# Designing a minibinder for a metal-sulfur cluster assembly factor

The target is a metal-sulfur cluster assembly factor from the Terrabacteria group, possibly one domain of a longer protein. Its site combines loops with short helical stretches, and the binder is a helical protein of 83 residues.

Target sequence: MTEQEAWQALAGVVDPELGIDIVELGLVYRVEVDEHVVSVLMTLTTPGCPLHDVIVDGVERALTREGGQRVEVELTFDPPWDPERIGVAGLRDLGAPGSGG

Starting binder: SEERERALARMRRKFARRMGEKAATEMLEELLRVAENTEDLDERTQFEALLRAGRRVGRKYGVSDRMANIMTYVFYRIEREYA

Structure prediction before any mutation:
């Protein structure tokens, strides 16, 4: 899969508590794709988040294809996540003003 | 303003789906109260006070700190947008 396809697949992974996809929440810091590997660098909204396994498993499933590249997911908290990373659509889904803010 | 009030009402409804109607209503009321009482503080200090207030209400209703912090942030964004 291409990098663009990987970003699209990741946008299908939903945080089960918030009901917003992890790309819109700003949890995905980097995606790198080569012939052999789809590599994702991502974070969680807090260290020790109880949803850790659910979200990481969802990422692995979203990127796994039969006969496709190996999937590698790395968690980091540097920089730590903060709510400013939530995209405009995600903030709107939570009730914030639209593109103006 | 009417736009601000509509945005706050929408936010309350969105978070009520996630934490329950009573928790979301009480959290919004407390955030409004604290925001009024801290309006002369700097931005960082006010936001920290709001985060503490949101978590305090959240714990009363079994709402995670992360959910409370996110609602507080959205509240703060609405307040800054329409201030």
């Amino acid at each position: 899969m291409t990098e663009q396809e990987a970003w699209q697949a990741l946008a299908g992974v939903v945080d089960p508590e918030l009901g917003i996809d992890i790309v819109e929440l700003g949890l995905v810091y980097r995606v790198e794709v080569d012939e052999h590997v789809v590599s994702v660098l991502m974070t969680l909204t807090t260290p020790g988040c109880p949803l850790h396994d659910v979200i990481v498993d969802g990422v692995e499933r979203a990127l796994t294809r039969e006969g496709g590249q190996r999937v590698e997911v790395e968690l980091t908290f540097d920089p730590p996540w903060d709510p400013e990373r939530i995209g405009v659509a995600g903030l709107r889904d939570l009730g914030a003003p639209g593109s103006g803010g | 303003s009417e736009e601000r009030e509509r945005a706050l009402a929408r936010m309350r409804r969105k978070f009520a789906r996630r934490m329950g109607e009573k928790a979301a209503t009480e959290m919004l009321e407390e955030l409004l109260r604290v925001a009024e009482n801290t309006e002369d503080l700097d931005e960082r200090t006010q936001f920290e006070a709001l985060l503490r207030a949101g978590r305090r209400v959240g714990r009363k209703y079994g709402v995670s700190d992360r959910m409370a912090n996110i609602m507080t942030y959205v509240f703060y964004r609405i307040e800054r947008e329409y201030a």

On the target, the site spans the loop around Glu17 and Leu18, the loop holding Thr45 and Thr46, and the stretch from Trp81 to Pro97. The binder faces it mainly with helices 1 and 4.

All structures and changes in binding here come from computation, not experiment. Each variant is compared with the parent sequence, meaning the best design so far, and every swap is in the binder.

## Helix 4 and neighbouring helix 3

Problem 1. Arg77, in binder helix 4, only grazes target Leu91. What does R77L do?

Solution. Computed binding goes down, and the starting sequence stays the parent. The variant cannot be placed reliably on the target, so no contacts explain why a seemingly natural pairing of leucines fares poorly here.

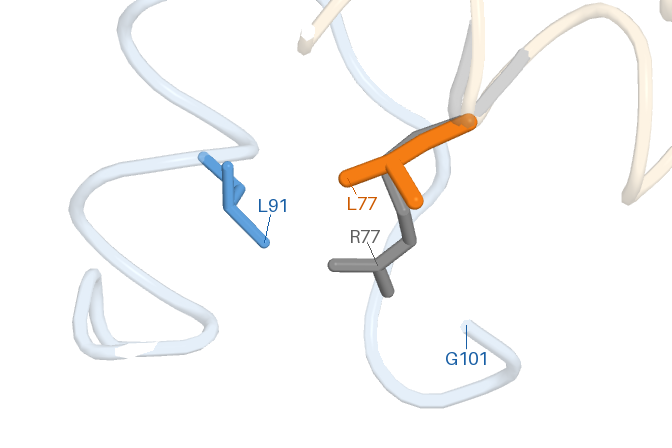
R77L is overlaid on the earlier design's pose near target Leu91 and Gly101, with the old side chain gray, the new one orange and target residues blue. In every panel, a dashed line is a polar contact in that particular model; the text counts only contacts that most of the models share.

Problem 2. Binder Phe47 in helix 3 and Asn69 in helix 4 have no steady target partners, while Ile78 rests on target Ala96. How does F47R/N69D/I78V compare?

Solution. It outperforms the parent in silico, and all three swaps are carried forward. Arg47 just reaches target Glu84, Asp69 has no steady partner, and Val78 brushes target Gly95 and Pro97. Binder Met11 stops packing on Gly95. A positive charge near Glu84 may help, but no swap can be credited separately.

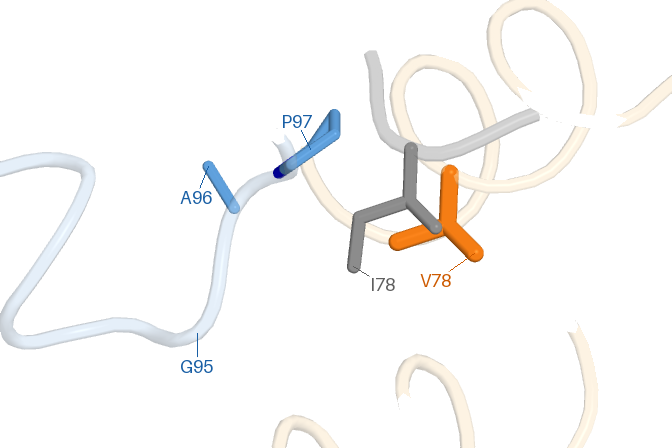
I78V is shown beside target Gly95, Ala96 and Pro97.

## Along helix 4

Problem 3. Binder Arg66, near the start of helix 4, forms salt bridges with target Asp15 and Glu17, and both hydrogen-bonds to and packs against target Thr45. What follows from R66T?

Solution. The predicted effect is positive, and Thr66 joins the parent sequence. The salt bridges are gone, but threonine still packs on Thr45, and binder Ile70 gains contact with target Ile86. The shorter side chain may let the helix settle better, outweighing ion pairs that must compete with water.

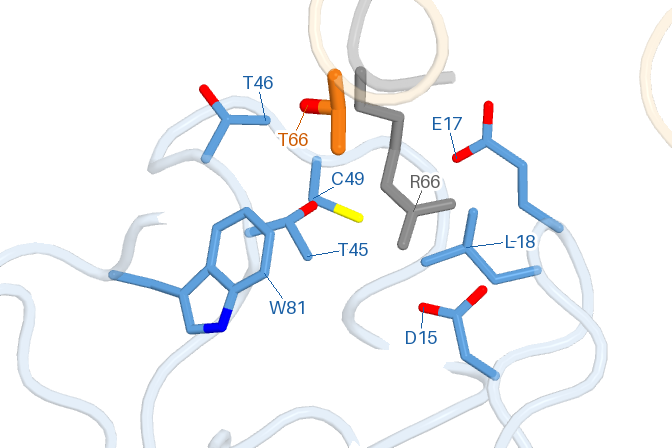
R66T is shown among target residues including Asp15, Glu17, Thr45 and Thr46.

Problem 4. At the far end of helix 4, binder Glu81 lies against target Pro97. How does E81M fare?

Solution. The variant underperforms in silico and is set aside. Met81 still packs on Pro97. Elsewhere, binder Thr66 gains a hydrogen bond to target Thr46, while Ile70 loses target Ile86. The helix may shift a little, and a greasier side chain brings no apparent benefit.

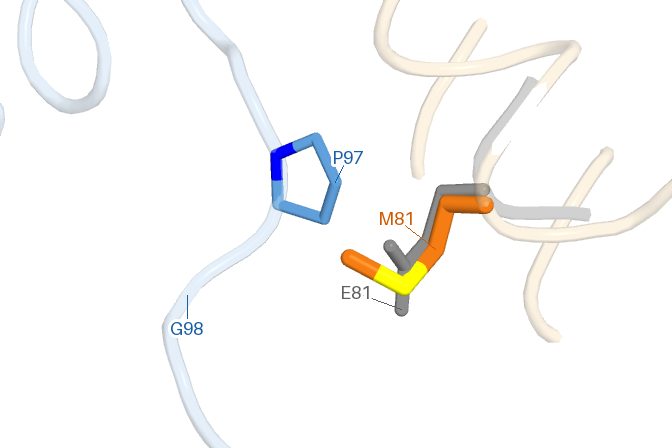
E81M is shown next to target Pro97 and Gly98.

Problem 5. In helix 4, binder Tyr73 packs against target Pro83, Glu84 and Leu91, while Arg77 and Glu81 now both touch target Pro97. What is the effect of Y73K/R77D/E81P?

Solution. Computed binding goes down sharply, so the parent stays. No trustworthy pose emerges. Losing the aromatic ring, placing a carboxylate near nonpolar residues and putting proline in a helix could each contribute.

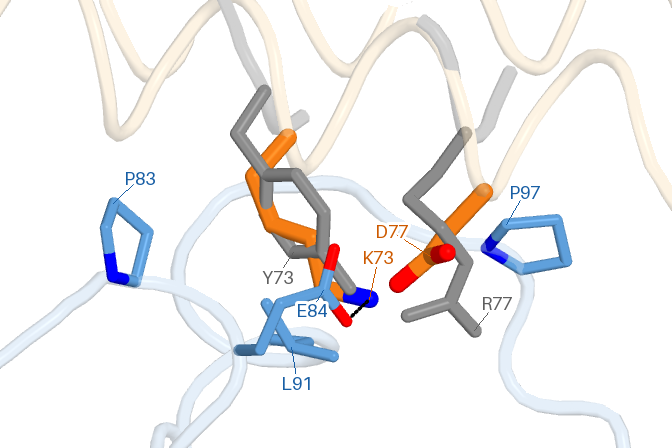
Y73K and R77D are shown with target Pro83, Glu84, Leu91 and Pro97.

Problem 6. Binder Thr66 sits against target Thr45. What happens with T66I?

Solution. The predicted effect is negative, and threonine is retained. Ile66 packs on target Thr46 instead of Thr45. Isoleucine is branched like threonine but is larger and has no hydroxyl. Together with the arginine result, this suggests a preference for a small polar side chain.

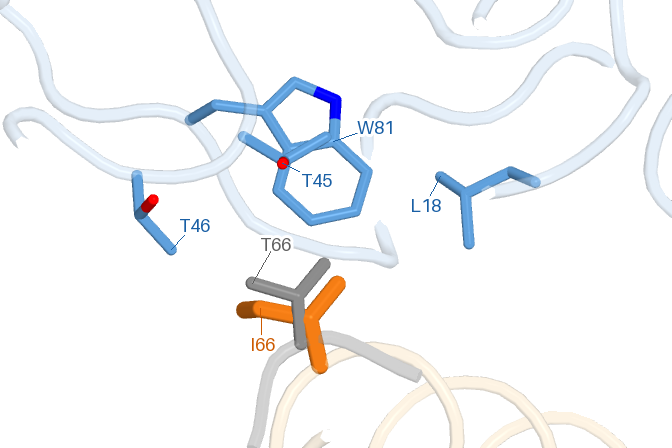
T66I is shown with target Leu18, Thr45, Thr46 and Trp81.

Problem 7. Binder Glu81 has target Pro97 as its packing partner. What does the charge reversal E81K do?

Solution. It underperforms badly in silico and is dropped. Its position on the target is uncertain. Glutamate, methionine and lysine rank in that order, hinting that negative charge is useful here, though no salt bridge to the target accounts for it.

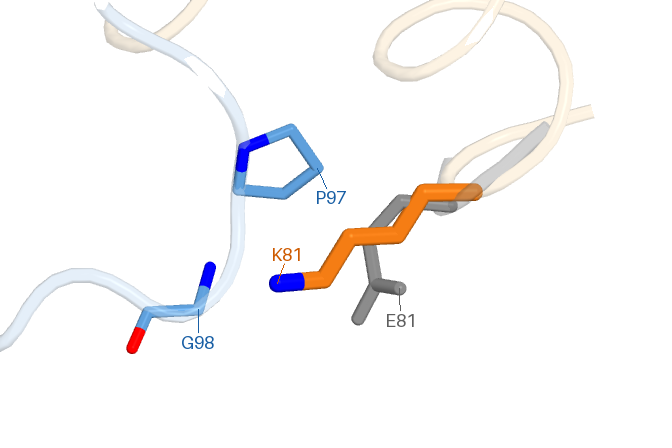
E81K is overlaid on the earlier design's pose near target Pro97 and Gly98.

## Helix 1 and the contacts around target Glu84

Problem 8. In helix 1, binder Arg10 lightly touches target Gly95 and Ser99, and Met11 skims target Leu94 and Gly95. Binder Arg47 now forms a salt bridge with target Glu84. How does R10I/M11F/R47K perform?

Solution. The predicted effect is strongly negative, and none of the swaps is kept. The complex is too uncertain for contacts to be read. Phenylalanine might crowd helix 1, or lysine might pair less well with Glu84, but the causes cannot be separated.

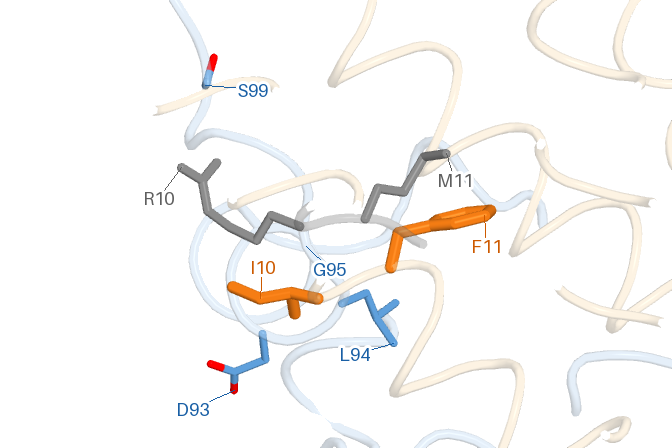
R10I and M11F are shown near target Asp93, Leu94, Gly95 and Ser99.

Problem 9. In helix 1, binder Lys14 packs on target Asp93 and Leu94, and Phe15 on Leu94. Binder Arg18 also touches Leu94, forms a salt bridge with Asp93 and hydrogen-bonds to the backbone of target Leu18. What comes of K14E/F15L/R18Q?

Solution. Computed binding goes down steeply, leaving the parent in place. The variant finds no dependable docking position. Replacing two positive charges with a negative and a neutral group probably suits Asp93 poorly, and leucine may cover Leu94 less fully.

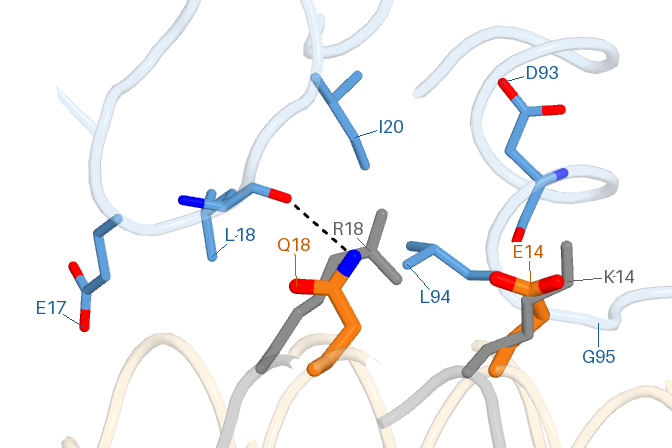
R18Q and K14E are shown with target residues including Glu17, Leu18, Asp93 and Leu94.

Problem 10. The ring of binder Tyr73 meets target Pro83, Glu84 and Leu91. What does Y73R do by itself?

Solution. This variant underperforms by a wide margin in silico, so tyrosine stays. No convincing pose is found. Arginine could in principle pair with Glu84, but a broad ring probably serves the proline and leucine better. That would also fit the earlier variant containing Lys73.

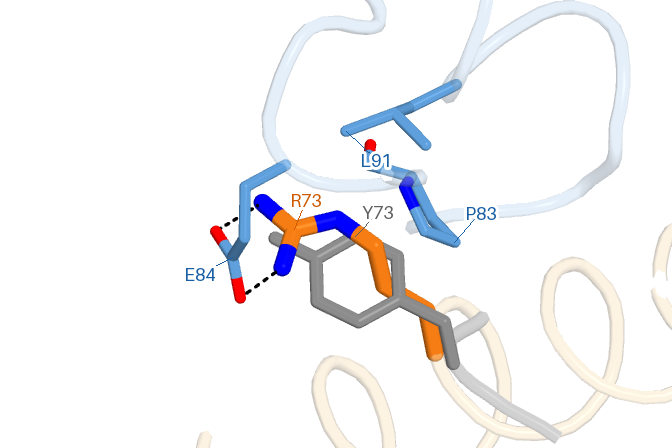
Y73R is shown against target Pro83, Glu84 and Leu91.

Problem 11. Binder Lys14 lies on target Asp93 and Leu94, and Arg47 pairs with target Glu84. Binder Ser64, in the loop before helix 4, hydrogen-bonds to target Glu17. How does K14M/R47K/S64M compare?

Solution. The predicted effect is heavily negative, and the parent is unchanged. The binding arrangement is unresolved. The methionines remove a charge near Asp93 and a hydroxyl beside Glu17, both plausible costs. R47K again comes with other swaps, so its own effect is unknown.

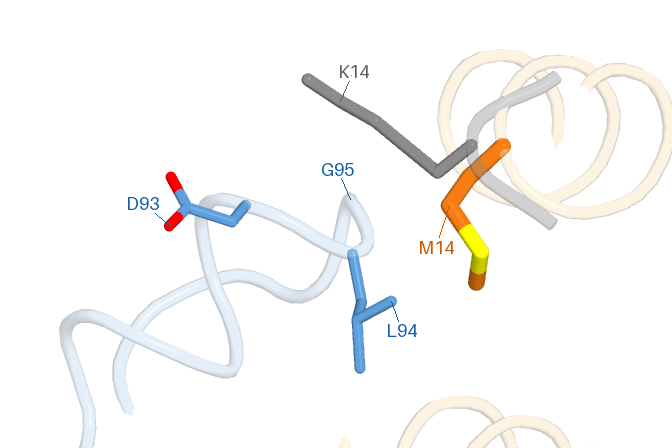
K14M is shown beside target Asp93, Leu94 and Gly95.

## Helix 4 near target Leu91, and helix 3

Problem 12. The parent now carries F47R/R66T/N69D/I78V, and its Arg77 packs on target Pro97. What does R77L do in this setting?

Solution. Computed binding goes up, and Leu77 is carried forward. It lightly touches target Leu91, Ala96 and Pro97, a nonpolar patch that should suit leucine. The same swap lowered computed binding in the starting design, so the intervening changes matter, perhaps by seating helix 4 differently.

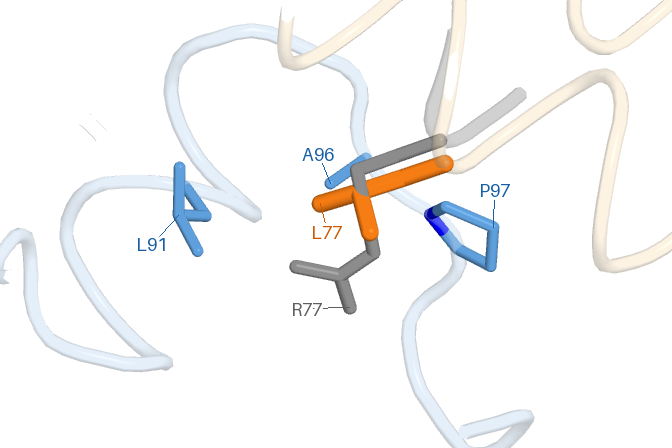
R77L is shown with target Leu91, Ala96 and Pro97.

Problem 13. Binder Gly54, in helix 3, makes no lasting contact with the target. What is the effect of G54A?

Solution. The variant outperforms its parent in silico and takes its place. Ala54 has no steady partner either, so contacts do not explain the gain. Alanine favors helices more than glycine does and may steady the binder's fold.

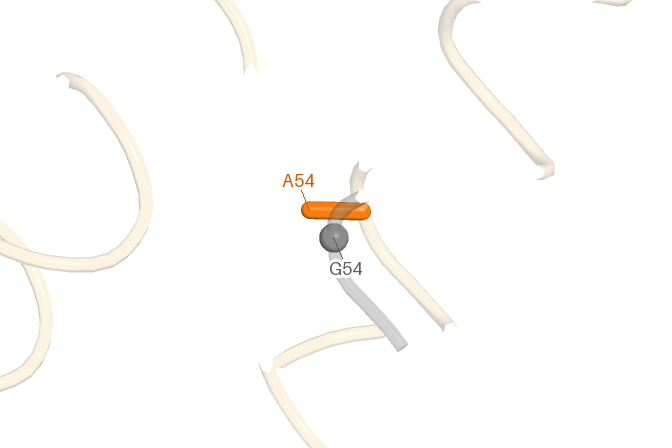
G54A is shown with no target residue close enough to draw.

Problem 14. Binder Leu77 now packs against target Leu91. How does L77F fare?

Solution. Computed binding goes down a long way, and leucine remains. Phe77 still meets Leu91, and binder Tyr82 gains contact with target Pro97. However, binder Thr66 loses a hydrogen bond to target Thr45 that is present in the parent's model. The bulkier ring may displace the helix enough to disturb its other end.

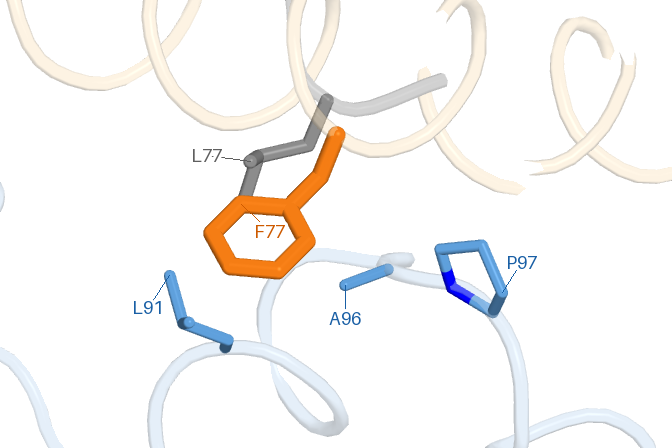
L77F is shown beside target Leu91, Ala96 and Pro97.

## Around target Leu94 and Leu18

Problem 15. Binder Phe15, in helix 1, presses on target Leu94. What follows from F15D?

Solution. The predicted effect is very negative, so Phe15 is kept. Aspartate scarcely reaches Leu94. Binder Lys14 and Val74 gain contact with target Gly95, and Ile70 with Leu94, but these do not compensate. A short, charged side chain is probably a poor cover for a leucine and may also weaken the binder's own packing.

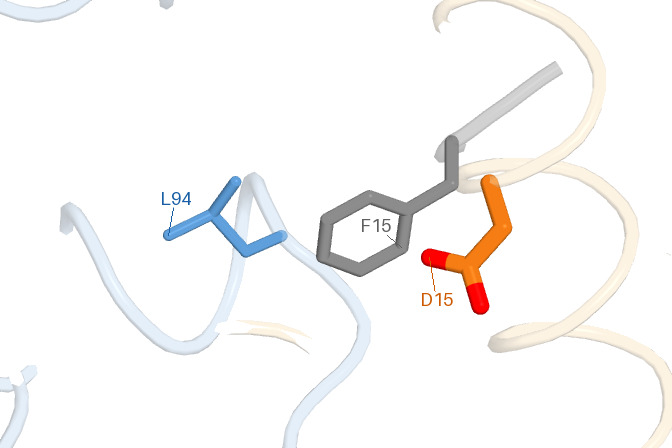
F15D is shown next to target Leu94.

Problem 16. Binder Met11 skims target Leu94 and Gly95, and Glu81 rests on target Pro97. Binder Arg18 packs on Leu94 and hydrogen-bonds to the backbone of target Leu18. What happens with M11L/R18M/E81N?

Solution. The variant greatly underperforms in silico and is discarded. Its placement cannot be trusted. Methionine cannot supply arginine's hydrogen bond, and asparagine removes the charge at binder position 81, so several causes are plausible.

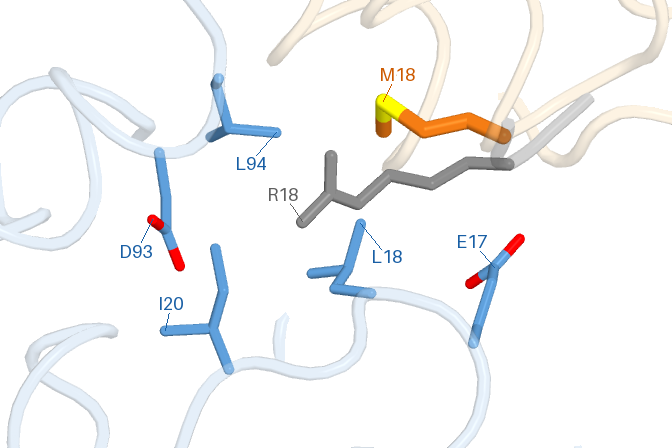
R18M is overlaid on the earlier design's pose near target Glu17, Leu18, Ile20, Asp93 and Leu94.

Problem 17. Binder Arg18 spans the gap between the backbone of target Leu18 and target Leu94. What does R18N do alone?

Solution. Computed binding goes down, and arginine stays. Asn18 hydrogen-bonds to the backbone of target Glu17 instead and no longer packs on Leu94. Arginine's long chain and polar tip probably do two jobs that asparagine is too short to combine.

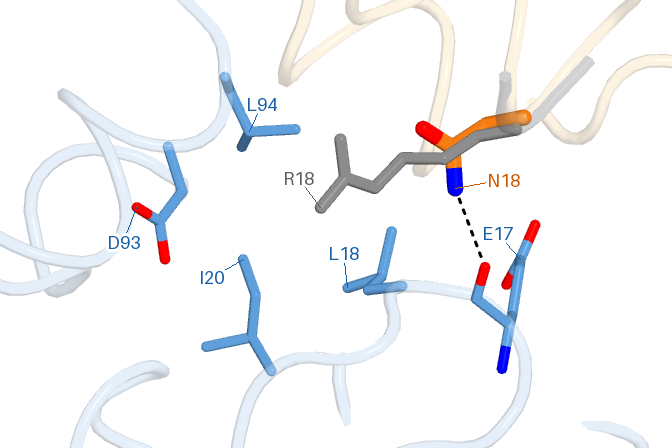
R18N is shown with target Glu17, Leu18, Ile20, Asp93 and Leu94.

Problem 18. Binder Met67, in helix 4, packs on target Glu17 and Leu18. How does M67L compare?

Solution. The predicted effect is roughly neutral, and the parent keeps Met67. Leucine touches the same residues more lightly, suggesting that either nonpolar side chain is tolerated.

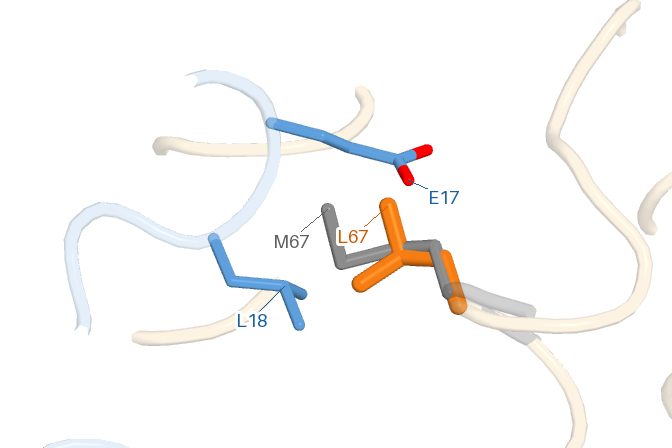
M67L is shown beside target Glu17 and Leu18.

## The whole interface

The best design carries F47R/G54A/R66T/N69D/R77L/I78V. It far outperforms the starting binder in silico, and its interface is predicted with confidence.

Final binder: SEERERALARMRRKFARRMGEKAATEMLEELLRVAENTEDLDERTQREALLRAARRVGRKYGVSDTMADIMTYVFYLVEREYA

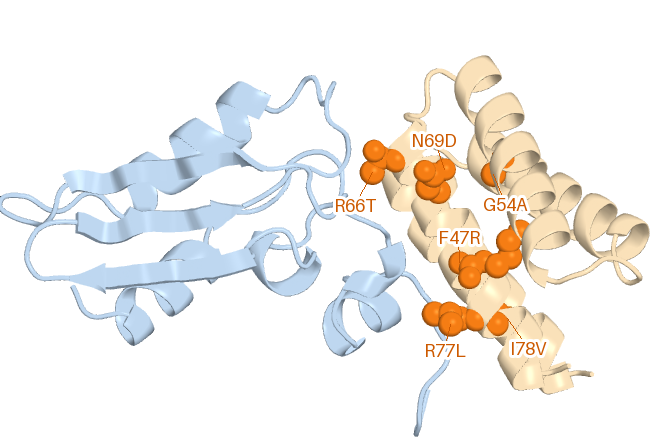
The final complex is shown with the target pale blue, the binder pale orange and the side chains that differ from the start as orange spheres.

The predictions favor nonpolar packing bordered by polar contacts. Binder Phe15 covers target Leu94, Tyr73 lies across Pro83, Glu84 and Leu91, and a medium-sized Leu77 meets Leu91, though its benefit depends on the surrounding sequence. Binder Ile70 packs on target Leu18, Trp81, Pro83 and Ile86, and Val74 on Leu94 and Ala96; neither binder position was varied. Methionine or leucine serves at binder position 67.

Among the polar positions, the predictions favor a small Thr66 beside target Thr45, a long Arg18 reaching the backbone of target Leu18, and Glu81 at target Pro97. Binder Lys14 by target Asp93, Arg47 with Glu84 and Ser64 with Glu17 complete the interface, but none was tested alone. Away from the target, helix-friendly Ala54 is preferred to glycine.

The changes to avoid, by these predictions, are charged replacements for the binder's rings at 15 and 73, larger side chains at 66, phenylalanine at 77, a short side chain at 18, and methionine or especially lysine at 81.